An arginine sits on a helix of our target, with a proline and two isoleucines just beyond it, so a positive charge lies right beside a patch of hydrocarbon. The target is a bacterial DUF2188 domain-containing protein, and the binder is a nanobody.

Here is the target: MPWNKNDYPDAMKNLNKEVKEKAIEIANSLVEDGYEEGRAIPIAIDEAEKIGNTKNDEIYQLINQNDQWAIKKEGAERASKTFETKEEALKYGDELLAKKQIQLKVYKKDGALERTKKYSEK

And here is the starting nanobody: QVQLQESGGGLVQAGGSLRLSCAASGSIDDNYAFGWYRQAPGKQRELVAVIFRENPYYADSVKGRFTISRDNAKNTVYLQMDSLRPEDTAVYYCNADDPRNYEPEYWGQGTQVTVSS

Every structure you will hear about, and every gain, loss or tie, is a computed estimate, not a measurement. Residues are numbered sequentially along each chain, without an antibody scheme. Changes are always to the binder, and each candidate is built on the best design so far and compared with it.

We begin with Phe52Leu/Tyr57Ser/Asn95Asp/Ala96Lys, spanning the CDR2 and CDR3 loops. The starting design has no reliable placement on the target, so we cannot say what its residues touch. With these changes, affinity will probably decrease. The variant has no reliable placement either, leaving the cause open.

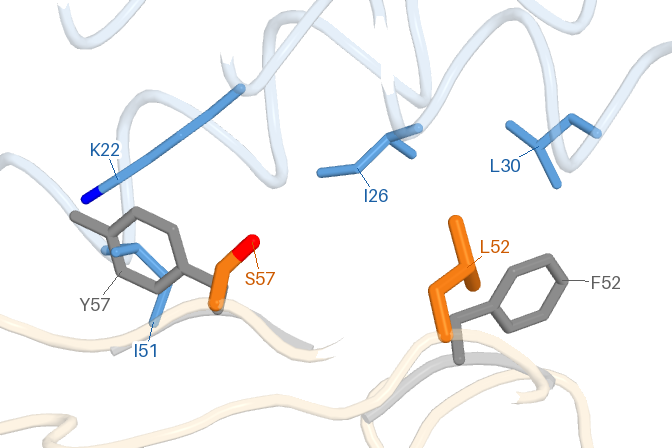
Phe52Leu and Tyr57Ser are overlaid near target Lys22, Ile26, Leu30 and Ile51, with old side chains gray, new ones orange and target residues blue. Throughout, dashed lines are the polar contacts of just the one model drawn; some don't hold up in repeat predictions, and the text doesn't count them.

Next comes Gly35Phe/Asn55Asp/Asp97Asn/Pro99Ile, involving all three loops. Predicted affinity afterward is about the same. The pose remains uncertain, and we keep the starting design.

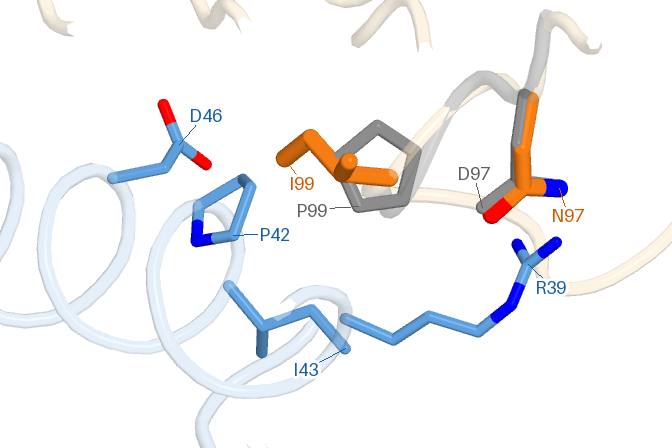
Pro99Ile and Asp97Asn are overlaid near target Arg39, Pro42, Ile43 and Asp46.

Phe52Ile trades a CDR2 aromatic ring for a branched hydrocarbon. The predicted outcome is a loss of affinity, with no trustworthy contacts to explain it.

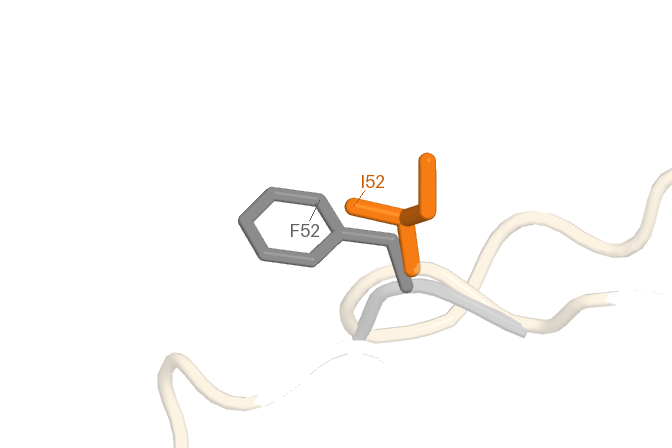
Phe52Ile is overlaid, with no target residue close enough to draw.

Phe52Arg puts a positive charge in the same place. We drop this variant, since it is predicted to bind worse. Neither pose is dependable, but with both hydrocarbon and charge falling short, the ring itself may matter.

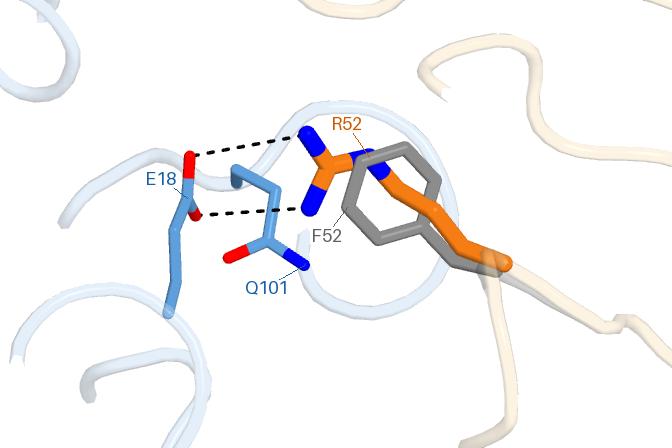
Phe52Arg is overlaid near target Glu18 and Gln101.

Val50Ile/Arg53Tyr/Asn55Leu/Tyr57Glu rewrites much of CDR2. Under these changes, modelled binding is worse. The pose stays unresolved, and no single change can be blamed.

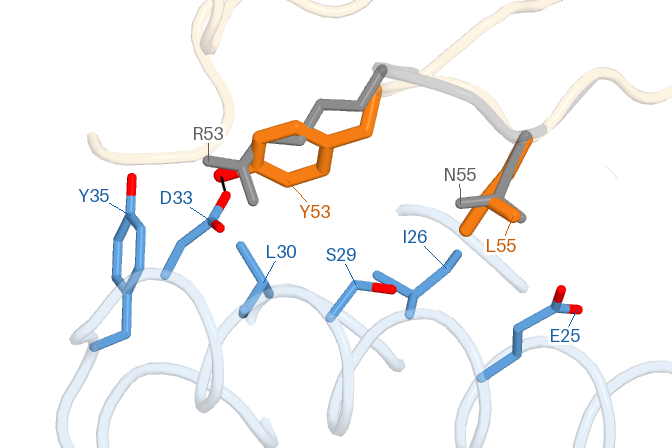
Asn55Leu and Arg53Tyr are overlaid near target Glu25, Ile26, Ser29 and Leu30.

Ala33Gln lengthens a small CDR1 side chain and makes it polar. With it, affinity will probably decrease. Again, we have no firm structure to say why.

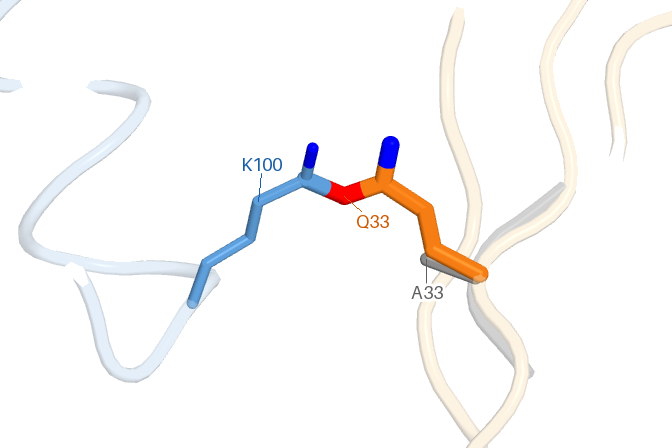
Ala33Gln is overlaid near target Lys100.

Now take Arg100Tyr in CDR3, where the arginine has no known partners. Predicted affinity after this change is improved, and we carry it forward. A credible pose appears: the tyrosine lies against target Ile43, Leu96, Lys99 and Lys100, and there is a backbone hydrogen bond to target Tyr92. A neutral ring plausibly suits these hydrocarbon surfaces, lysine stems included, whereas arginine would bring positive charge toward the lysines.

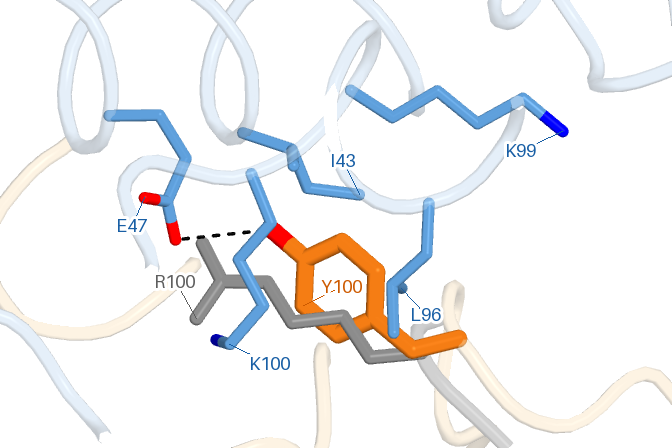
Arg100Tyr is overlaid near target Ile43, Leu96, Lys99 and Lys100.

Asn55Tyr replaces a CDR2 residue that rests on target Pro42, Ile45 and Asp46 and hydrogen-bonds to that aspartate. The predicted outcome is a large loss of affinity. The pose becomes uncertain again, perhaps because a ring cannot fit so close to the helix.

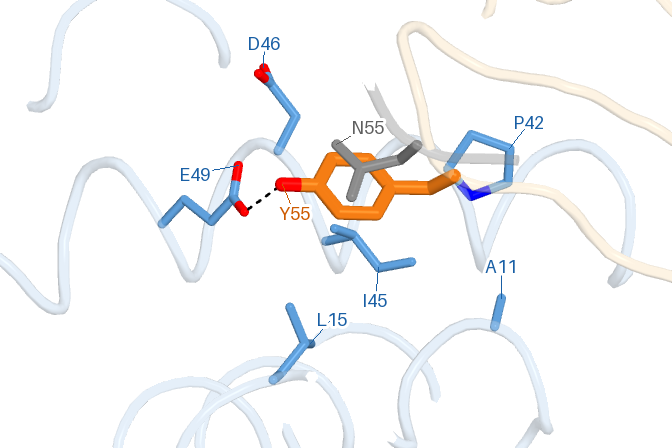
Asn55Tyr is shown with target Pro42, Ile45, Asp46 and Glu49.

Consider Phe52Tyr/Asn95His/Pro99Gly/Tyr100Met. Binder Phe52 covers target Pro42, Ile43 and Asp46, while binder Asn95 hydrogen-bonds to target Arg39. The proline touches target Tyr35 and Ile43, and the tyrosine holds the leucine and lysine patch. This variant is dropped, with far worse predicted binding. No dependable pose survives, and too many contacts are disturbed to single one out.

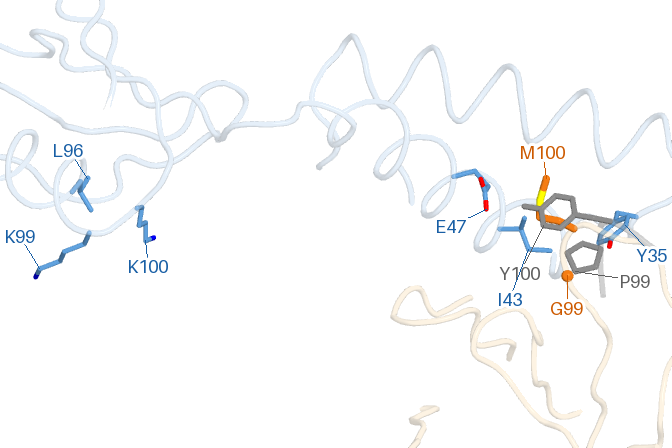
Tyr100Met and Pro99Gly are shown with target Tyr35, Ile43, Leu96, Lys99 and Lys100.

Ala33Glu alters a residue with a backbone hydrogen bond to target Arg39. Under this change, modelled binding is far worse, and the placement is no longer reliable. An acid beside an arginine sounds attractive, and the contacts do not explain the loss.

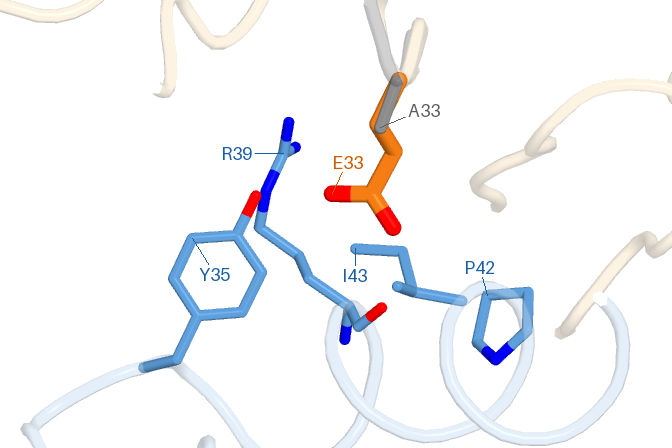
Ala33Glu is laid onto the earlier pose beside target Tyr35, Arg39, Pro42 and Ile43.

In Ala33Phe/Arg53Ser/Pro99Gly/Tyr100Asp, three positions are familiar. The other, binder Arg53, forms salt bridges with target Asp46, Glu47 and Glu58, though it also approaches target Lys50 and Lys100. With this set, affinity will probably fall sharply. We get no credible pose, and giving up charge pairing and hydrophobic contact together may be responsible.

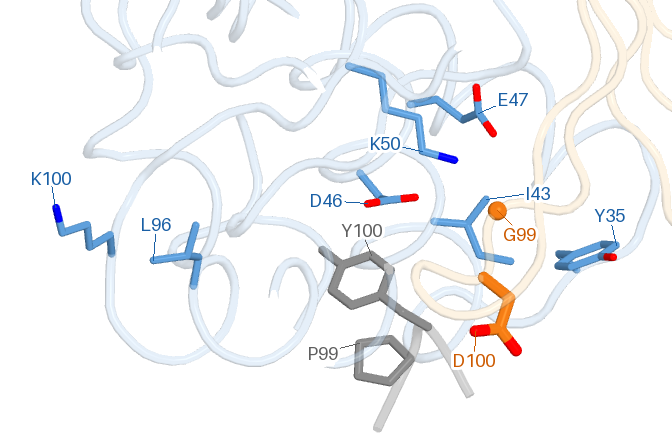
Tyr100Asp and Pro99Gly are shown with target Tyr35, Ile43, Leu96 and Lys100.

Asp98Tyr changes a CDR3 residue with no consistent target contact. Predicted affinity afterward is essentially unchanged, so we leave it aside. The ring only grazes target Tyr60 and Lys73. Binder Tyr100 gains contacts with target Leu30 and Tyr35, but polar links to target Arg39, Glu47 and Lys100 disappear, and the effects may cancel.

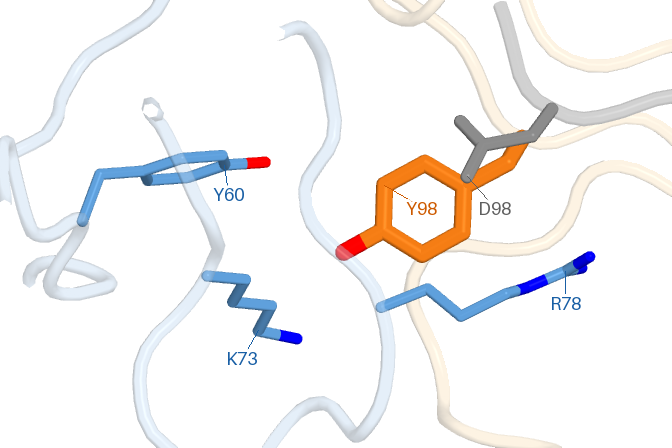
Asp98Tyr is shown with target Tyr60, Lys73 and Arg78.

Ala33Glu/Tyr57Trp/Asp98Tyr/Tyr102Leu joins two changes we have met to two new ones. Binder Tyr57 rests on target Gly38, Ile41 and Pro42, while binder Tyr102 has no stable partner. The predicted outcome is a gain of affinity, and all four go forward.

The glutamate packs against target Arg39 and Ile43, the tryptophan covers the same patch as its predecessor, and the leucine reaches target Tyr60 and Ser80 on the strands. Binder Tyr98 still only brushes the surface, and binder Asn55 loses its hydrogen bond. Added packing may explain the gain, but no one change earns the credit. Notice that Ala33Glu was very costly alone, so its surroundings evidently matter.

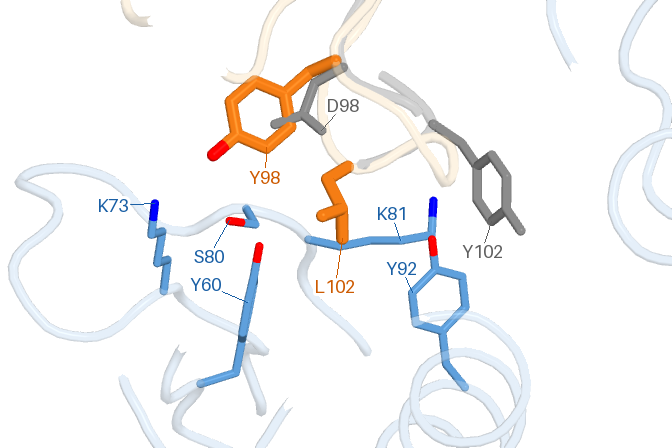
Tyr102Leu and Asp98Tyr are overlaid near target Tyr60, Lys73 and Ser80.

We revisit Asn55Tyr, with the asparagine now simply resting on target Pro42 and Ile45. This variant is dropped, as it is predicted to bind far worse and has no reliable pose. There was no hydrogen bond to lose this time, which points toward bulk as the trouble.

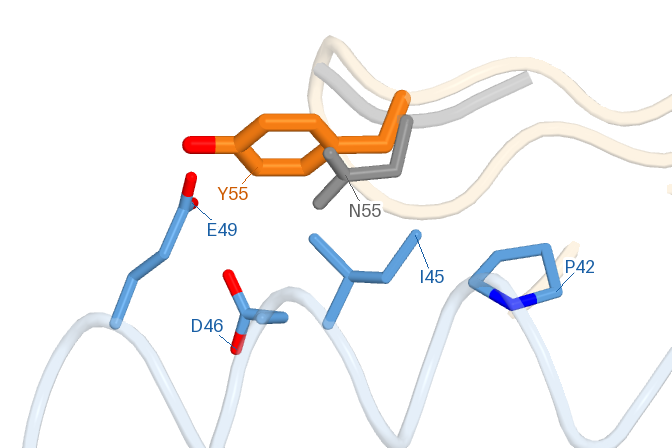
Asn55Tyr is laid onto the earlier pose beside target Pro42, Ile45, Asp46 and Glu49.

Asn55Phe puts a ring without the hydroxyl in that same spot. Under this change, modelled binding is far worse. The nanobody adopts a different pose, with the phenylalanine against target Glu25, Ile26 and Ser29. That again suggests the original site has no room for a ring.

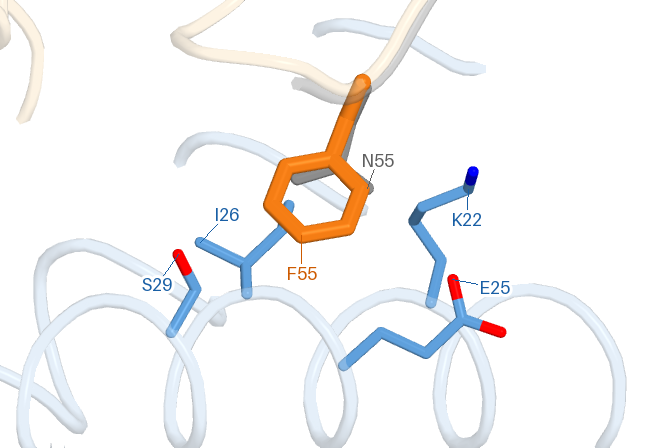
Asn55Phe is overlaid near target Lys22, Glu25, Ile26 and Ser29.

Asp97Asn neutralizes a CDR3 residue that hydrogen-bonds to target Tyr35 and lies against target Arg39 in a salt bridge. With this change, affinity will probably stay put, and we keep the aspartate. The asparagine still touches the arginine and hydrogen-bonds to it, while binder Val50 gains contact with target Gly38. The charge here seems dispensable.

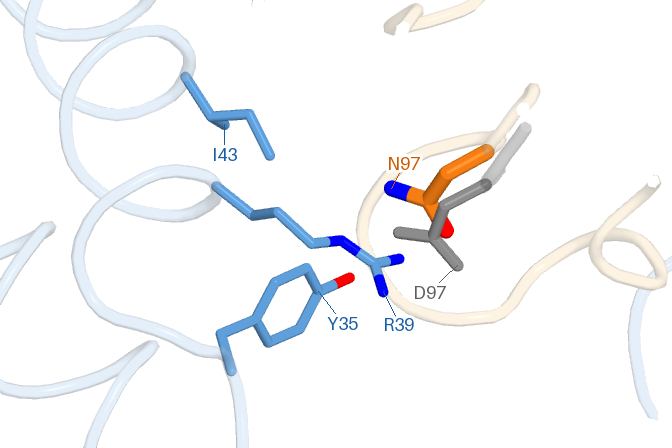
Asp97Asn is shown with target Tyr35, Arg39 and Ile43.

Asp97Leu offers the same tyrosine and arginine a pure hydrocarbon. Predicted affinity after the change is improved, and we keep it. The leucine packs on both, although binder Val50 loses touch with the arginine. Covering an aromatic ring and an arginine's stem is apparently worth more here than the polar bonds, which must compete with water.

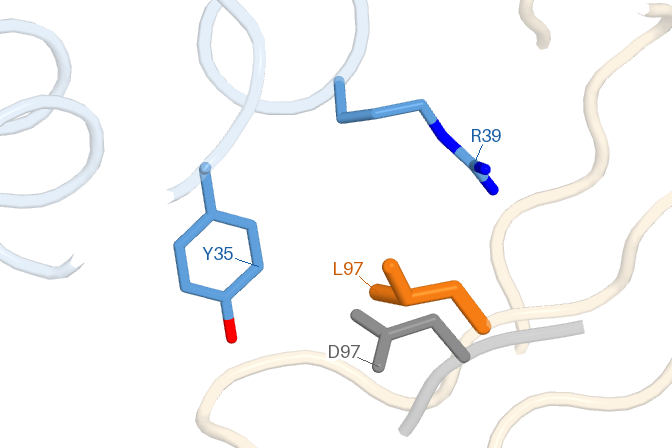
Asp97Leu is shown with target Tyr35 and Arg39.

Glu33Gln/Phe52Tyr/Trp57Tyr/Glu105Asp looks chemically conservative. Binder Glu33 by now has a salt bridge to target Arg39, which binder Glu105 only skims, and the two rings flank target Pro42. The predicted outcome is a large loss of affinity.

The glutamine hydrogen-bonds to the arginine, the aspartate picks up a salt bridge to it, and both tyrosines keep their predecessors' partners. Elsewhere, binder Leu47, Val50 and Tyr100 lose packing on target Arg39, Pro42 and Lys99, respectively. A looser fit may contribute, but the contacts do not fully explain so large a drop.

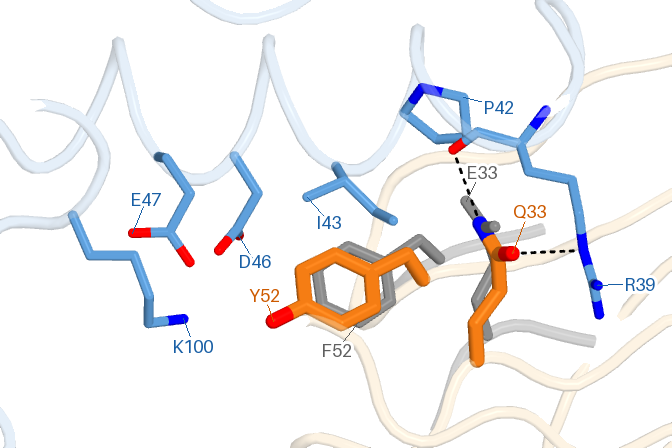
Glu33Gln and Phe52Tyr are shown with target Arg39, Pro42, Ile43 and Asp46.

The best design overall therefore carries Ala33Glu/Tyr57Trp/Asp97Leu/Asp98Tyr/Arg100Tyr/Tyr102Leu. It is predicted to bind far better than the start, through a confidently modelled interface.

Here is its sequence: QVQLQESGGGLVQAGGSLRLSCAASGSIDDNYEFGWYRQAPGKQRELVAVIFRENPWYADSVKGRFTISRDNAKNTVYLQMDSLRPEDTAVYYCNALYPYNLEPEYWGQGTQVTVSS

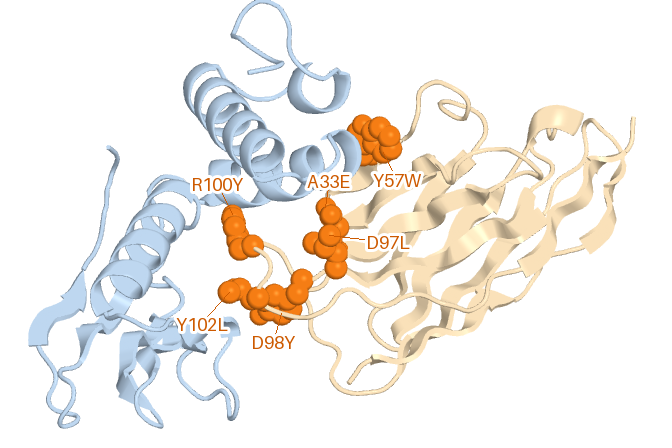
The whole final complex is shown with the target pale blue, the binder pale orange and side chains that differ from the start as orange spheres.

So what does this target want? The predictions favor a binder that covers the helix from target Gly38 to Asp46 and surrounds target Arg39. That arginine takes hydrogen bonds from binder Asn95 and framework Tyr37, a salt bridge from binder Glu33, and packing from binder Leu97 and framework Leu47. At position 97, leucine is favored over aspartate or asparagine.

Along the helix, the predictions favor phenylalanine at binder position 52 and compact asparagine at 55. Binder Trp57 covers target Gly38, Ile41 and Pro42, binder Pro99 rests on target Ile43, and binder Arg53 pairs with target Asp46, though these three were only changed in combinations. Beyond the helix, tyrosine is favored at binder position 100, against target Leu30, Leu96, Lys99 and Lys100, while binder Leu102 extends the interface onto the strands.

The predictions argue against rings at binder position 55, replacing the phenylalanine at 52, and returning to arginine at 100. They also caution against enlarging position 33 on its own, since glutamate there appears in an improved design only alongside other changes.